The binder covers a patch of the viral co-chaperonin GroES made of strands and the loops around them. The strands present mostly hydrophobic and aromatic side chains, along with an arginine and a glutamate, while the loops carry several acidic residues.

Target sequence: MQDLFSPIGDKLICLPVDQEEMSSGGIYLPDVDDKKSLKARVVATGKGFWAGTDMFIATTLKPGDVILYQRFSAQTIEYDGEEYHVIQERDVISKLNEKDGEK

The binder is a helical miniprotein of 84 residues that meets this surface with its second and third helices.

Starting sequence: SNFDYPISREEARRIFDRLVREAERLLEEIENPYDRRNLRRYLNVLVDMYREGNMDELEARRQLLDMLDESVEDMREIIRRERQ

Predicted starting complex, target first:
């Protein structure tokens, strides 16, 4: 098998989602730190890691999942003209369940 | 998912090509530039994974088809919201 990415441990390769510029008409707090959560689609995941000698901690996120994280938790890499974010699963804030009505 | 059964390489190729053509058609109907750009980038990644041979193994075939099928549904939902 050949994968485009084979992340190690609990690392995720993600394609950041550009957010619509939010002049949201609502609340804008210019004196607040700009540590907003970012969204990305997972493209590849590591398999997990061994905890001790007898417990394998598998990565639970899957390619295709959409996640929230903070920018400072991610490293940026470029591959084939695309910018990806590399993030450890442990640093993901949440997976998004954006598909209502799934079977 | 729609692809929870063994899929031959030939069948997976036909399904993938069909879904890519549908995705490209839907992308032209999406009006929001951020949505269109995000989904275009994602489609390009999936196509690159297919071309590099990731469709050769059963799990890779199912995973790519699932990811593409879900992206096509996302595109349809976006268009639906824009047209309401």

Nothing here has been measured: every structure and every effect on binding is a computed prediction. Each design makes one mutation in the incumbent, the best binder so far, and is compared with it. Mutations are always in the binder, and both chains happen to have an Arg41.

## Design 1: Arg37 to Ile

Does Arg37 to Ile raise predicted binding?

Prediction: It doesn't; it lowers it. Arg37, on helix 2, forms a salt bridge with target Asp18. Isoleucine has no charge to offer that loop residue, which probably explains the loss, although the variant cannot be placed reliably on the target.

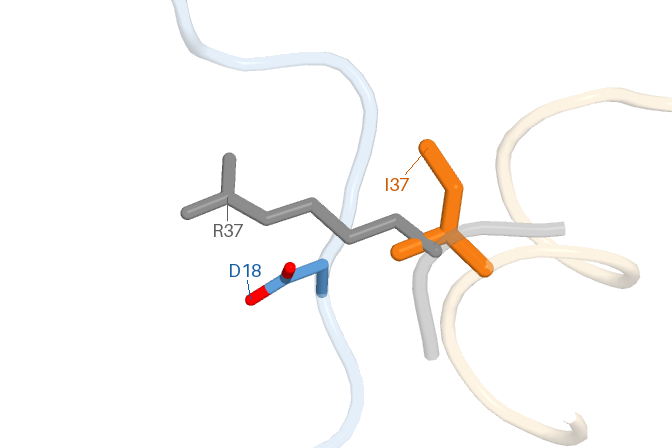
Arg37 to Ile beside target Asp18, with the old side chain in gray, the new one in orange and the target's residues in blue. These views use one predicted model apiece and draw its polar contacts as dashes; the discussion ignores those that don't recur across predictions.

## Design 2: Arg37 to Glu

True or false: the Arg37 to Glu variant is predicted to bind less tightly than the incumbent.

Prediction: True, far less tightly, and no dependable binding mode emerges. Glutamate removes the salt bridge and would also set a negative charge against target Asp18. That repulsion may be why it costs more than isoleucine.

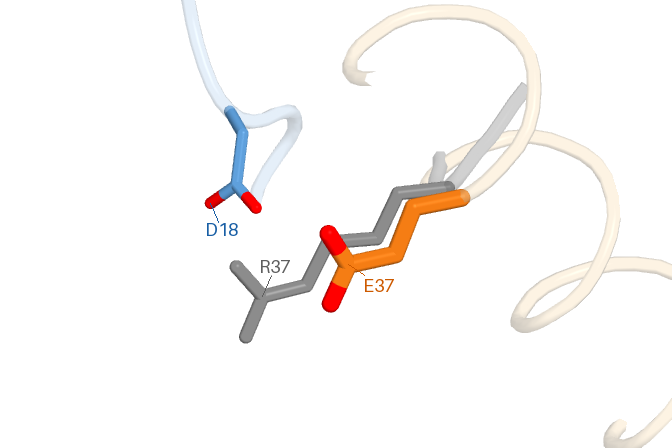
Arg37 to Glu, overlaid on the incumbent's pose, with target Asp18.

## Design 3: Leu39 to His

How is the Leu39 to His variant expected to bind compared with the incumbent?

Prediction: It binds more tightly and becomes the incumbent. Leucine and histidine alike only graze target Arg41 from this helix 2 position, so the contacts do not explain the gain.

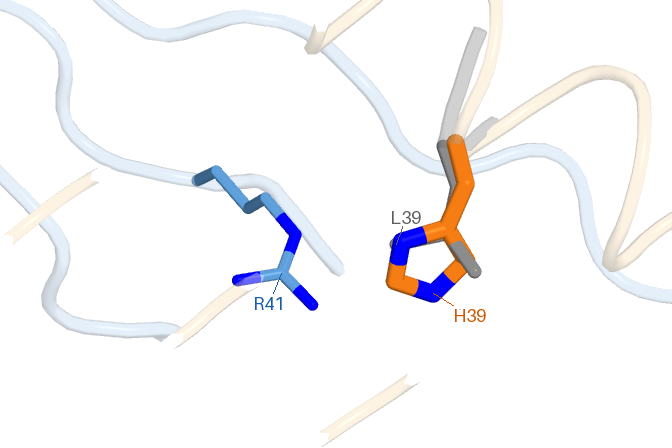
Leu39 to His, with target Arg41.

## Design 4: Asp74 to Glu

In which direction does Asp74 to Glu push predicted binding?

Prediction: Upward, and Glu74 is carried forward with His39. Asp74, on helix 3, forms salt bridges with target Arg41 and Lys99 and rests against the lysine. Glutamate keeps only the bridge to the arginine. Its extra methylene may let the same charge meet that partner at a better distance or angle.

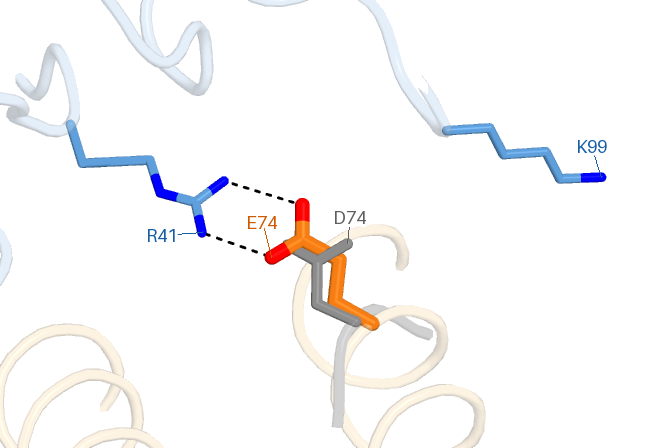
Asp74 to Glu, with target Arg41 and Lys99.

## Design 5: Val45 to Ala

Does Val45 to Ala raise computed binding?

Prediction: It doesn't; it lowers it sharply. Val45, on helix 2, nestles against Val43 and Tyr84 on the target's strands. The variant's placement is uncertain, but trimming valine to a methyl group would plausibly leave a gap in this hydrophobic contact.

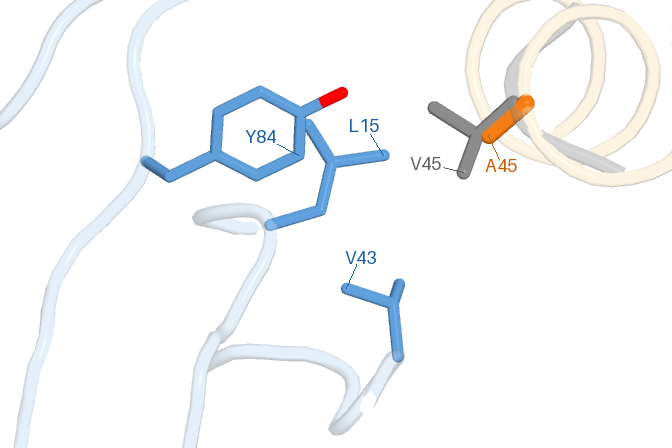
Val45 to Ala, overlaid on the incumbent's pose, with target Leu15, Val43 and Tyr84.

## Design 6: Arg41 to Asn

True or false: changing binder Arg41 to Asn loosens predicted binding.

Prediction: True, by a wide margin. This helix 2 arginine lies against target Leu15, hydrogen-bonds to the backbone of target Pro16 and pairs with target Glu82. Asparagine is short and neutral, so it probably cannot replace those interactions, and the complex is no longer modelled with confidence.

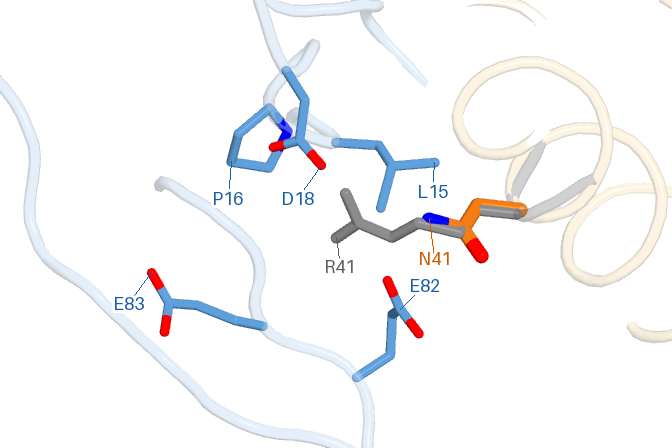
Binder Arg41 to Asn, overlaid on the incumbent's pose, with target Leu15, Pro16, Asp18 and Glu82.

## Design 7: Met49 to Ile

How does the Met49 to Ile variant compare with the incumbent in predicted binding?

Prediction: It binds more weakly. Met49, on helix 2, touches target Met1 in the incumbent, whereas isoleucine touches target Leu4. Both contacts are hydrophobic, so the cause is unclear. A flexible, unbranched chain may adapt better to the target's N-terminal segment.

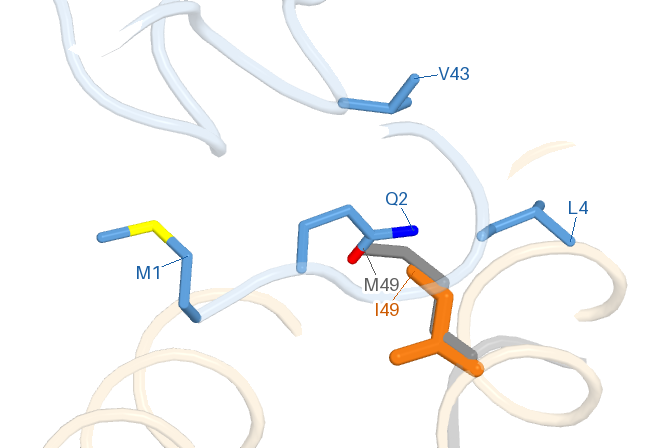
Met49 to Ile, with target Met1, Gln2, Leu4 and Val43.

## Design 8: Gly53 to Trp

Which way does Gly53 to Trp push modelled binding?

Prediction: Downward. Gly53 sits in a binder loop and only brushes target Met1 and Asp3, while tryptophan leans on both and on target Gln2. The added contact does not account for a loss. Perhaps the loop needs a backbone shape that glycine adopts more easily.

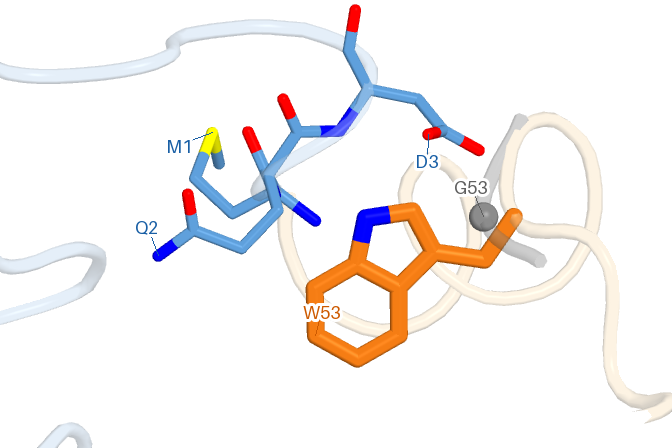
Gly53 to Trp, with target Met1, Gln2 and Asp3.

## Design 9: Arg41 to Glu

Does changing binder Arg41 to Glu raise predicted binding?

Prediction: It doesn't; it lowers it greatly, leaving no trustworthy arrangement of the two chains. The arginine's salt bridge to target Glu82 would become a meeting of like charges, and glutamate's side chain cannot donate a hydrogen bond to the backbone of target Pro16. Together with asparagine, this suggests a need for positive charge, length or both.

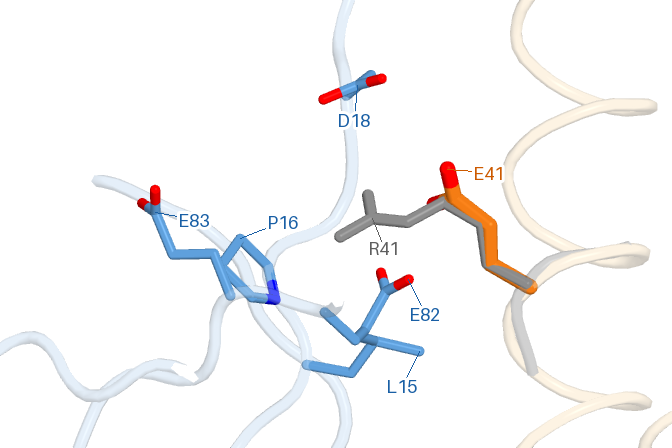
Binder Arg41 to Glu, overlaid on the incumbent's pose, with target Leu15, Pro16, Asp18 and Glu82.

## Design 10: Met67 to Trp

True or false: the Met67 to Trp variant is expected to bind less tightly than the incumbent.

Prediction: True, much less tightly. Met67, on helix 3, fits against target Pro63 and Gly64, where it can lie close to the backbone. A rigid indole may be too bulky for that spot, though the variant gives no reliable structure to check.

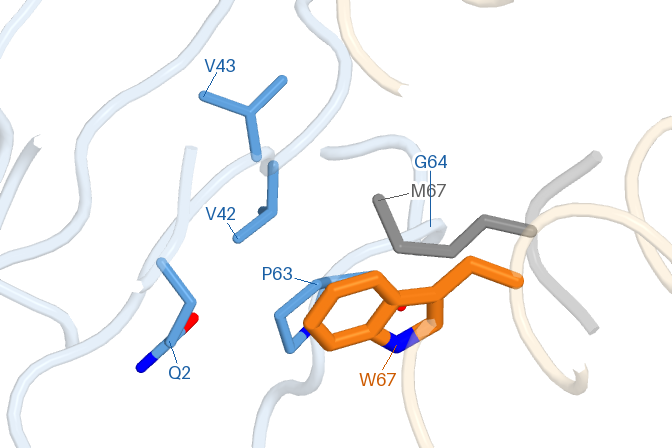
Met67 to Trp, with target Val42, Val43, Pro63 and Gly64.

## Design 11: Met67 to Asn

How is the Met67 to Asn variant predicted to bind relative to the incumbent?

Prediction: It binds far more weakly, and its position on the target is in doubt. Excess bulk is an unlikely cause this time. Short, polar asparagine probably fails to supply the nonpolar surface that methionine lays against target Pro63 and Gly64.

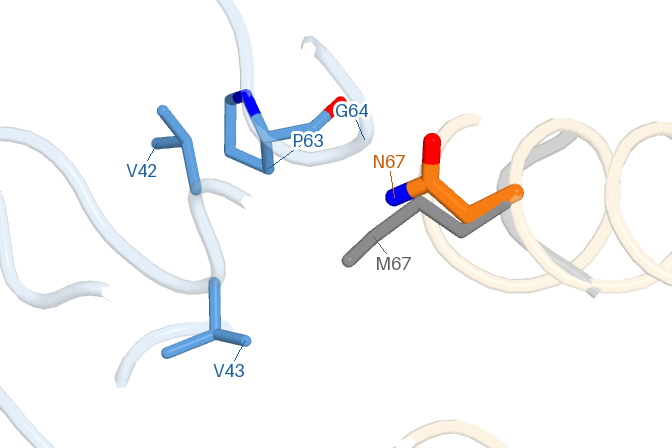
Met67 to Asn, overlaid on the incumbent's pose, with target Pro63 and Gly64.

## Design 12: Met67 to Tyr

In which direction does Met67 to Tyr move computed binding?

Prediction: Steeply downward. Tyrosine still touches target Pro63 but not Gly64. Elsewhere, binder Tyr42 loses target Leu15, and binder Gln63 loses target Pro63. The ring seems to disturb the seating of both helices, and the three replacements together suggest that this site suits a slim, flexible, hydrophobic chain.

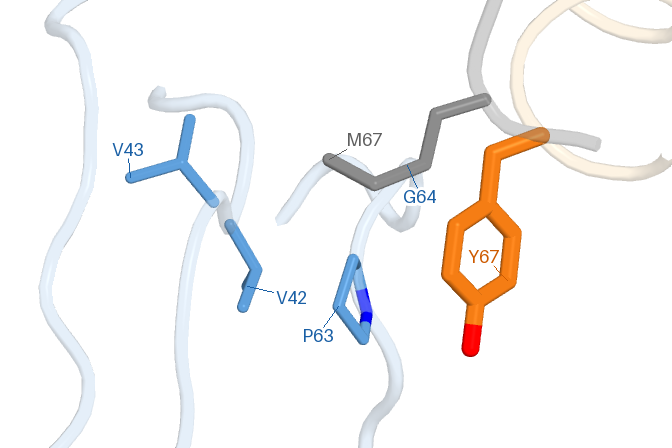
Met67 to Tyr, with target Val42, Val43, Pro63 and Gly64.

## Design 13: Asn38 to Lys

Does Asn38 to Lys strengthen predicted binding?

Prediction: It doesn't; it weakens it severely. Asn38, on helix 2, sits against target Val17 and Asp18 and hydrogen-bonds to the aspartate's backbone. No convincing complex is found for the variant. Despite the nearby acid, lysine is probably too long to reproduce the close fit of the small amide.

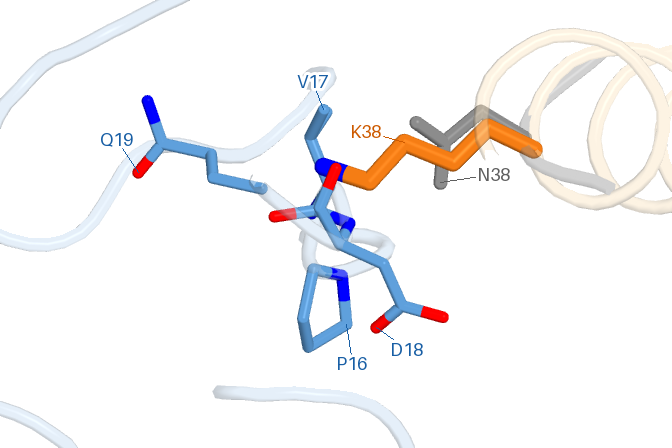
Asn38 to Lys, overlaid on the incumbent's pose, with target Pro16, Val17, Asp18 and Gln19.

## Design 14: Arg37 to Tyr

True or false: the Arg37 to Tyr variant has lower predicted affinity than the incumbent.

Prediction: True, far lower, with no well-defined docking. Like isoleucine and glutamate, tyrosine cannot form the salt bridge to target Asp18. Its stiff ring may also be awkward to accommodate, adding to the cost of the missing charge.

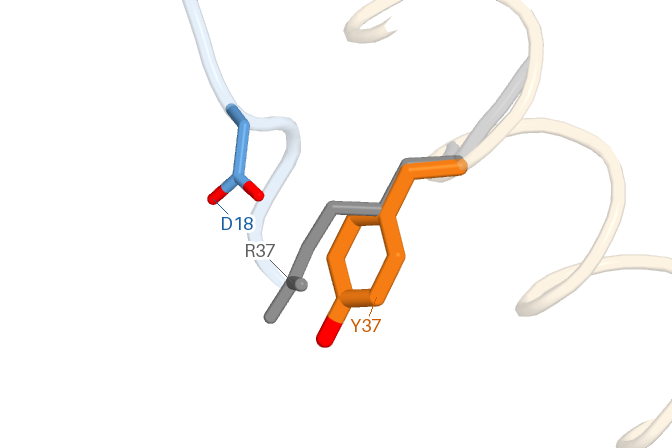
Arg37 to Tyr, overlaid on the incumbent's pose, with target Asp18.

## Design 15: Asp48 to Arg

How is the Asp48 to Arg variant expected to bind compared with the incumbent?

Prediction: It binds far more tightly, and Arg48 joins His39 and Glu74 in the incumbent. Asp48, on helix 2, holds a negative charge near target Asp80. Arginine instead forms a salt bridge with that residue, lies against it and target Leu4, and hydrogen-bonds to target Tyr84. Binder Val45 also gains contact with target Leu15, while binder Glu70 comes near the like-charged target Glu98. Turning repulsion into attraction at position 48, with added packing, is the likely source of the gain.

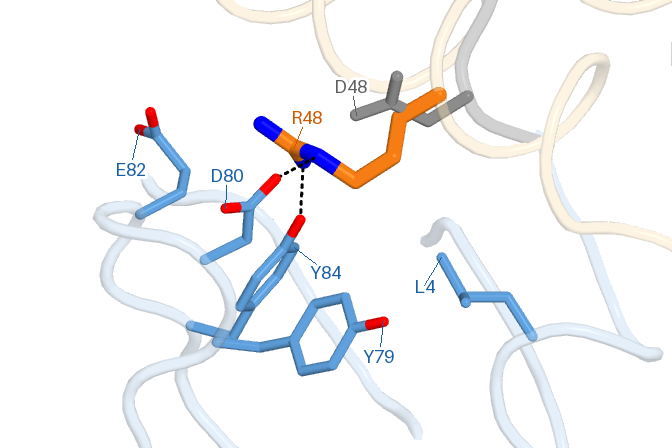
Asp48 to Arg, with target Leu4, Asp80 and Tyr84.

## Design 16: Tyr34 to Trp

Which way does Tyr34 to Trp push predicted binding?

Prediction: Nowhere much, so Tyr34 stays. On helix 2, tyrosine covers target Asp18, Gln19 and Glu20, while tryptophan covers only the glutamine and glutamate. Binder Met49 loses target Leu4, but binder Glu70 moves away from target Glu98. These small losses and the eased repulsion may cancel.

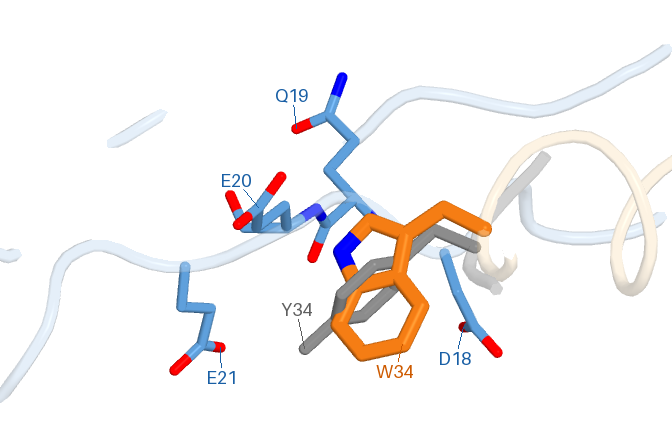
Tyr34 to Trp, with target Asp18, Gln19, Glu20 and Glu21.

## Design 17: Tyr42 to Phe

Does Tyr42 to Phe raise modelled binding?

Prediction: It doesn't; it lowers it. Tyr42, on helix 2, rests on target Leu15 and Arg41. Phenylalanine keeps both and adds target Val43, and binder Met67 regains target Gly64. The hydroxyl appears to matter, but these contacts do not show why.

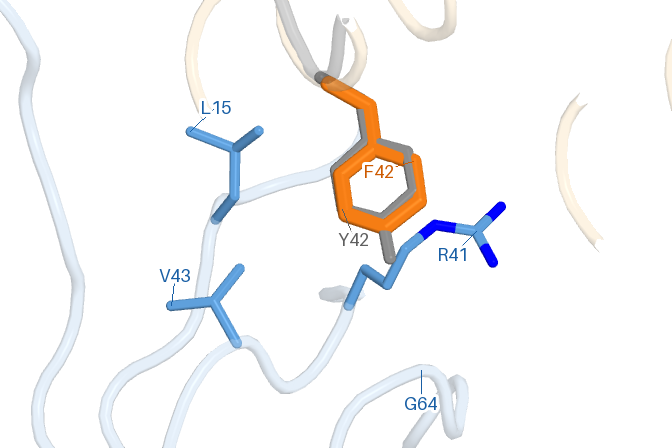
Tyr42 to Phe, with target Leu15, Arg41, Val43 and Gly64.

## Design 18: His39 to Tyr

True or false: the His39 to Tyr variant is predicted to bind less tightly than the incumbent.

Prediction: False; binding is roughly equal, and His39 is retained. Tyrosine hydrogen-bonds to target Arg41, which histidine scarcely reaches, and binder Glu70 and Glu74 no longer lie near target Glu98. These changes look helpful, but the new bond may merely replace one made with water.

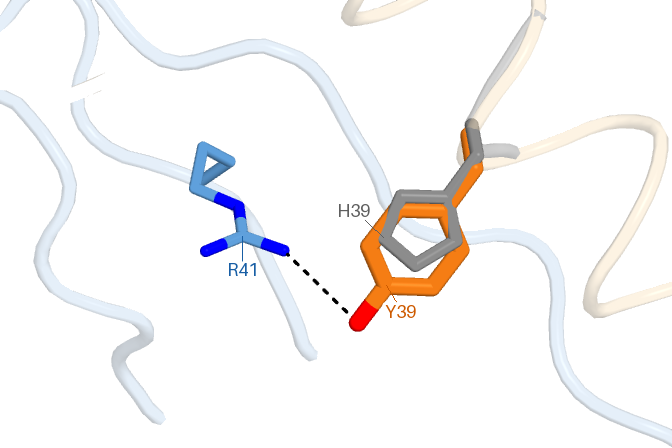
His39 to Tyr, with target Arg41.

## Design 19: Arg41 to Lys

How does changing binder Arg41 to Lys affect predicted binding relative to the incumbent?

Prediction: The variant binds about as the incumbent does, and arginine stays. Both side chains lie against target Leu15 and Glu82 and form a salt bridge with target Asp18. Lysine gives up the bridge to target Glu82 but hydrogen-bonds to the backbone of target Pro16. Given the losses with asparagine and glutamate, a long, positive side chain seems to be what counts.

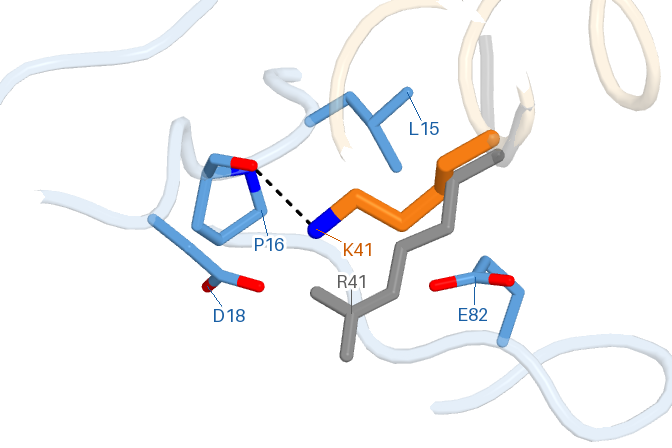
Binder Arg41 to Lys, with target Leu15, Pro16, Asp18 and Glu82.

## What the target wants

The best binder overall is design 15, which combines Leu39 to His, Asp74 to Glu and Asp48 to Arg. It is predicted to bind far more tightly than the starting design, through a confidently modelled interface.

Final sequence: SNFDYPISREEARRIFDRLVREAERLLEEIENPYDRRNHRRYLNVLVRMYREGNMDELEARRQLLDMLDESVEEMREIIRRERQ

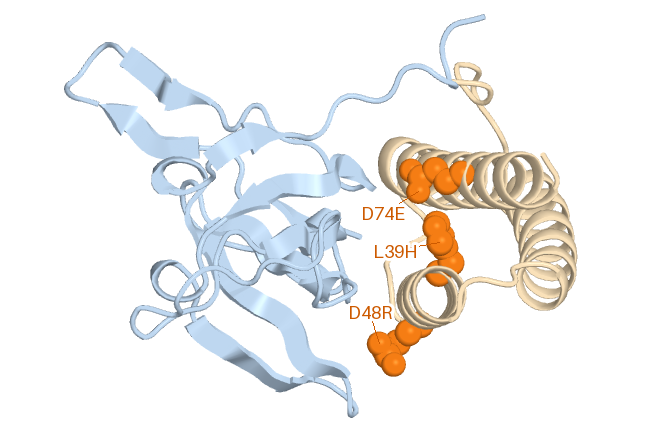
The whole final complex, with the target in pale blue, the binder in pale orange and the side chains that differ from the start as orange spheres.

The predictions favor positive charges along binder helix 2, facing the target's acids: arginine at 37 for target Asp18, arginine or lysine at 41 near target Asp18 and Glu82, and arginine at 48 for target Asp80. On helix 3 the polarity reverses, with glutamate preferred to aspartate at 74, opposite target Arg41.

Among these charges, they favor closely fitted packing. Binder Val45 covers target Leu15, Val43 and Tyr84, and binder Tyr42 does better with its hydroxyl. Methionine is preferred at binder positions 49 and 67, against the target's N-terminal segment and Pro63 respectively, while binder Asn38 supplies a compact amide for the backbone of target Asp18. There is more freedom at binder position 34, which accepts tyrosine or tryptophan, and at 39, which accepts histidine or tyrosine.

In the binder, the predictions argue against acids at 37, 41 and 48, and against giving up the positive charge at 37 or 41. They also disfavor shrinking Val45, placing lysine at 38 or isoleucine at 49, putting a bulky ring in place of Gly53, and exchanging Met67 for an aromatic or a short polar side chain.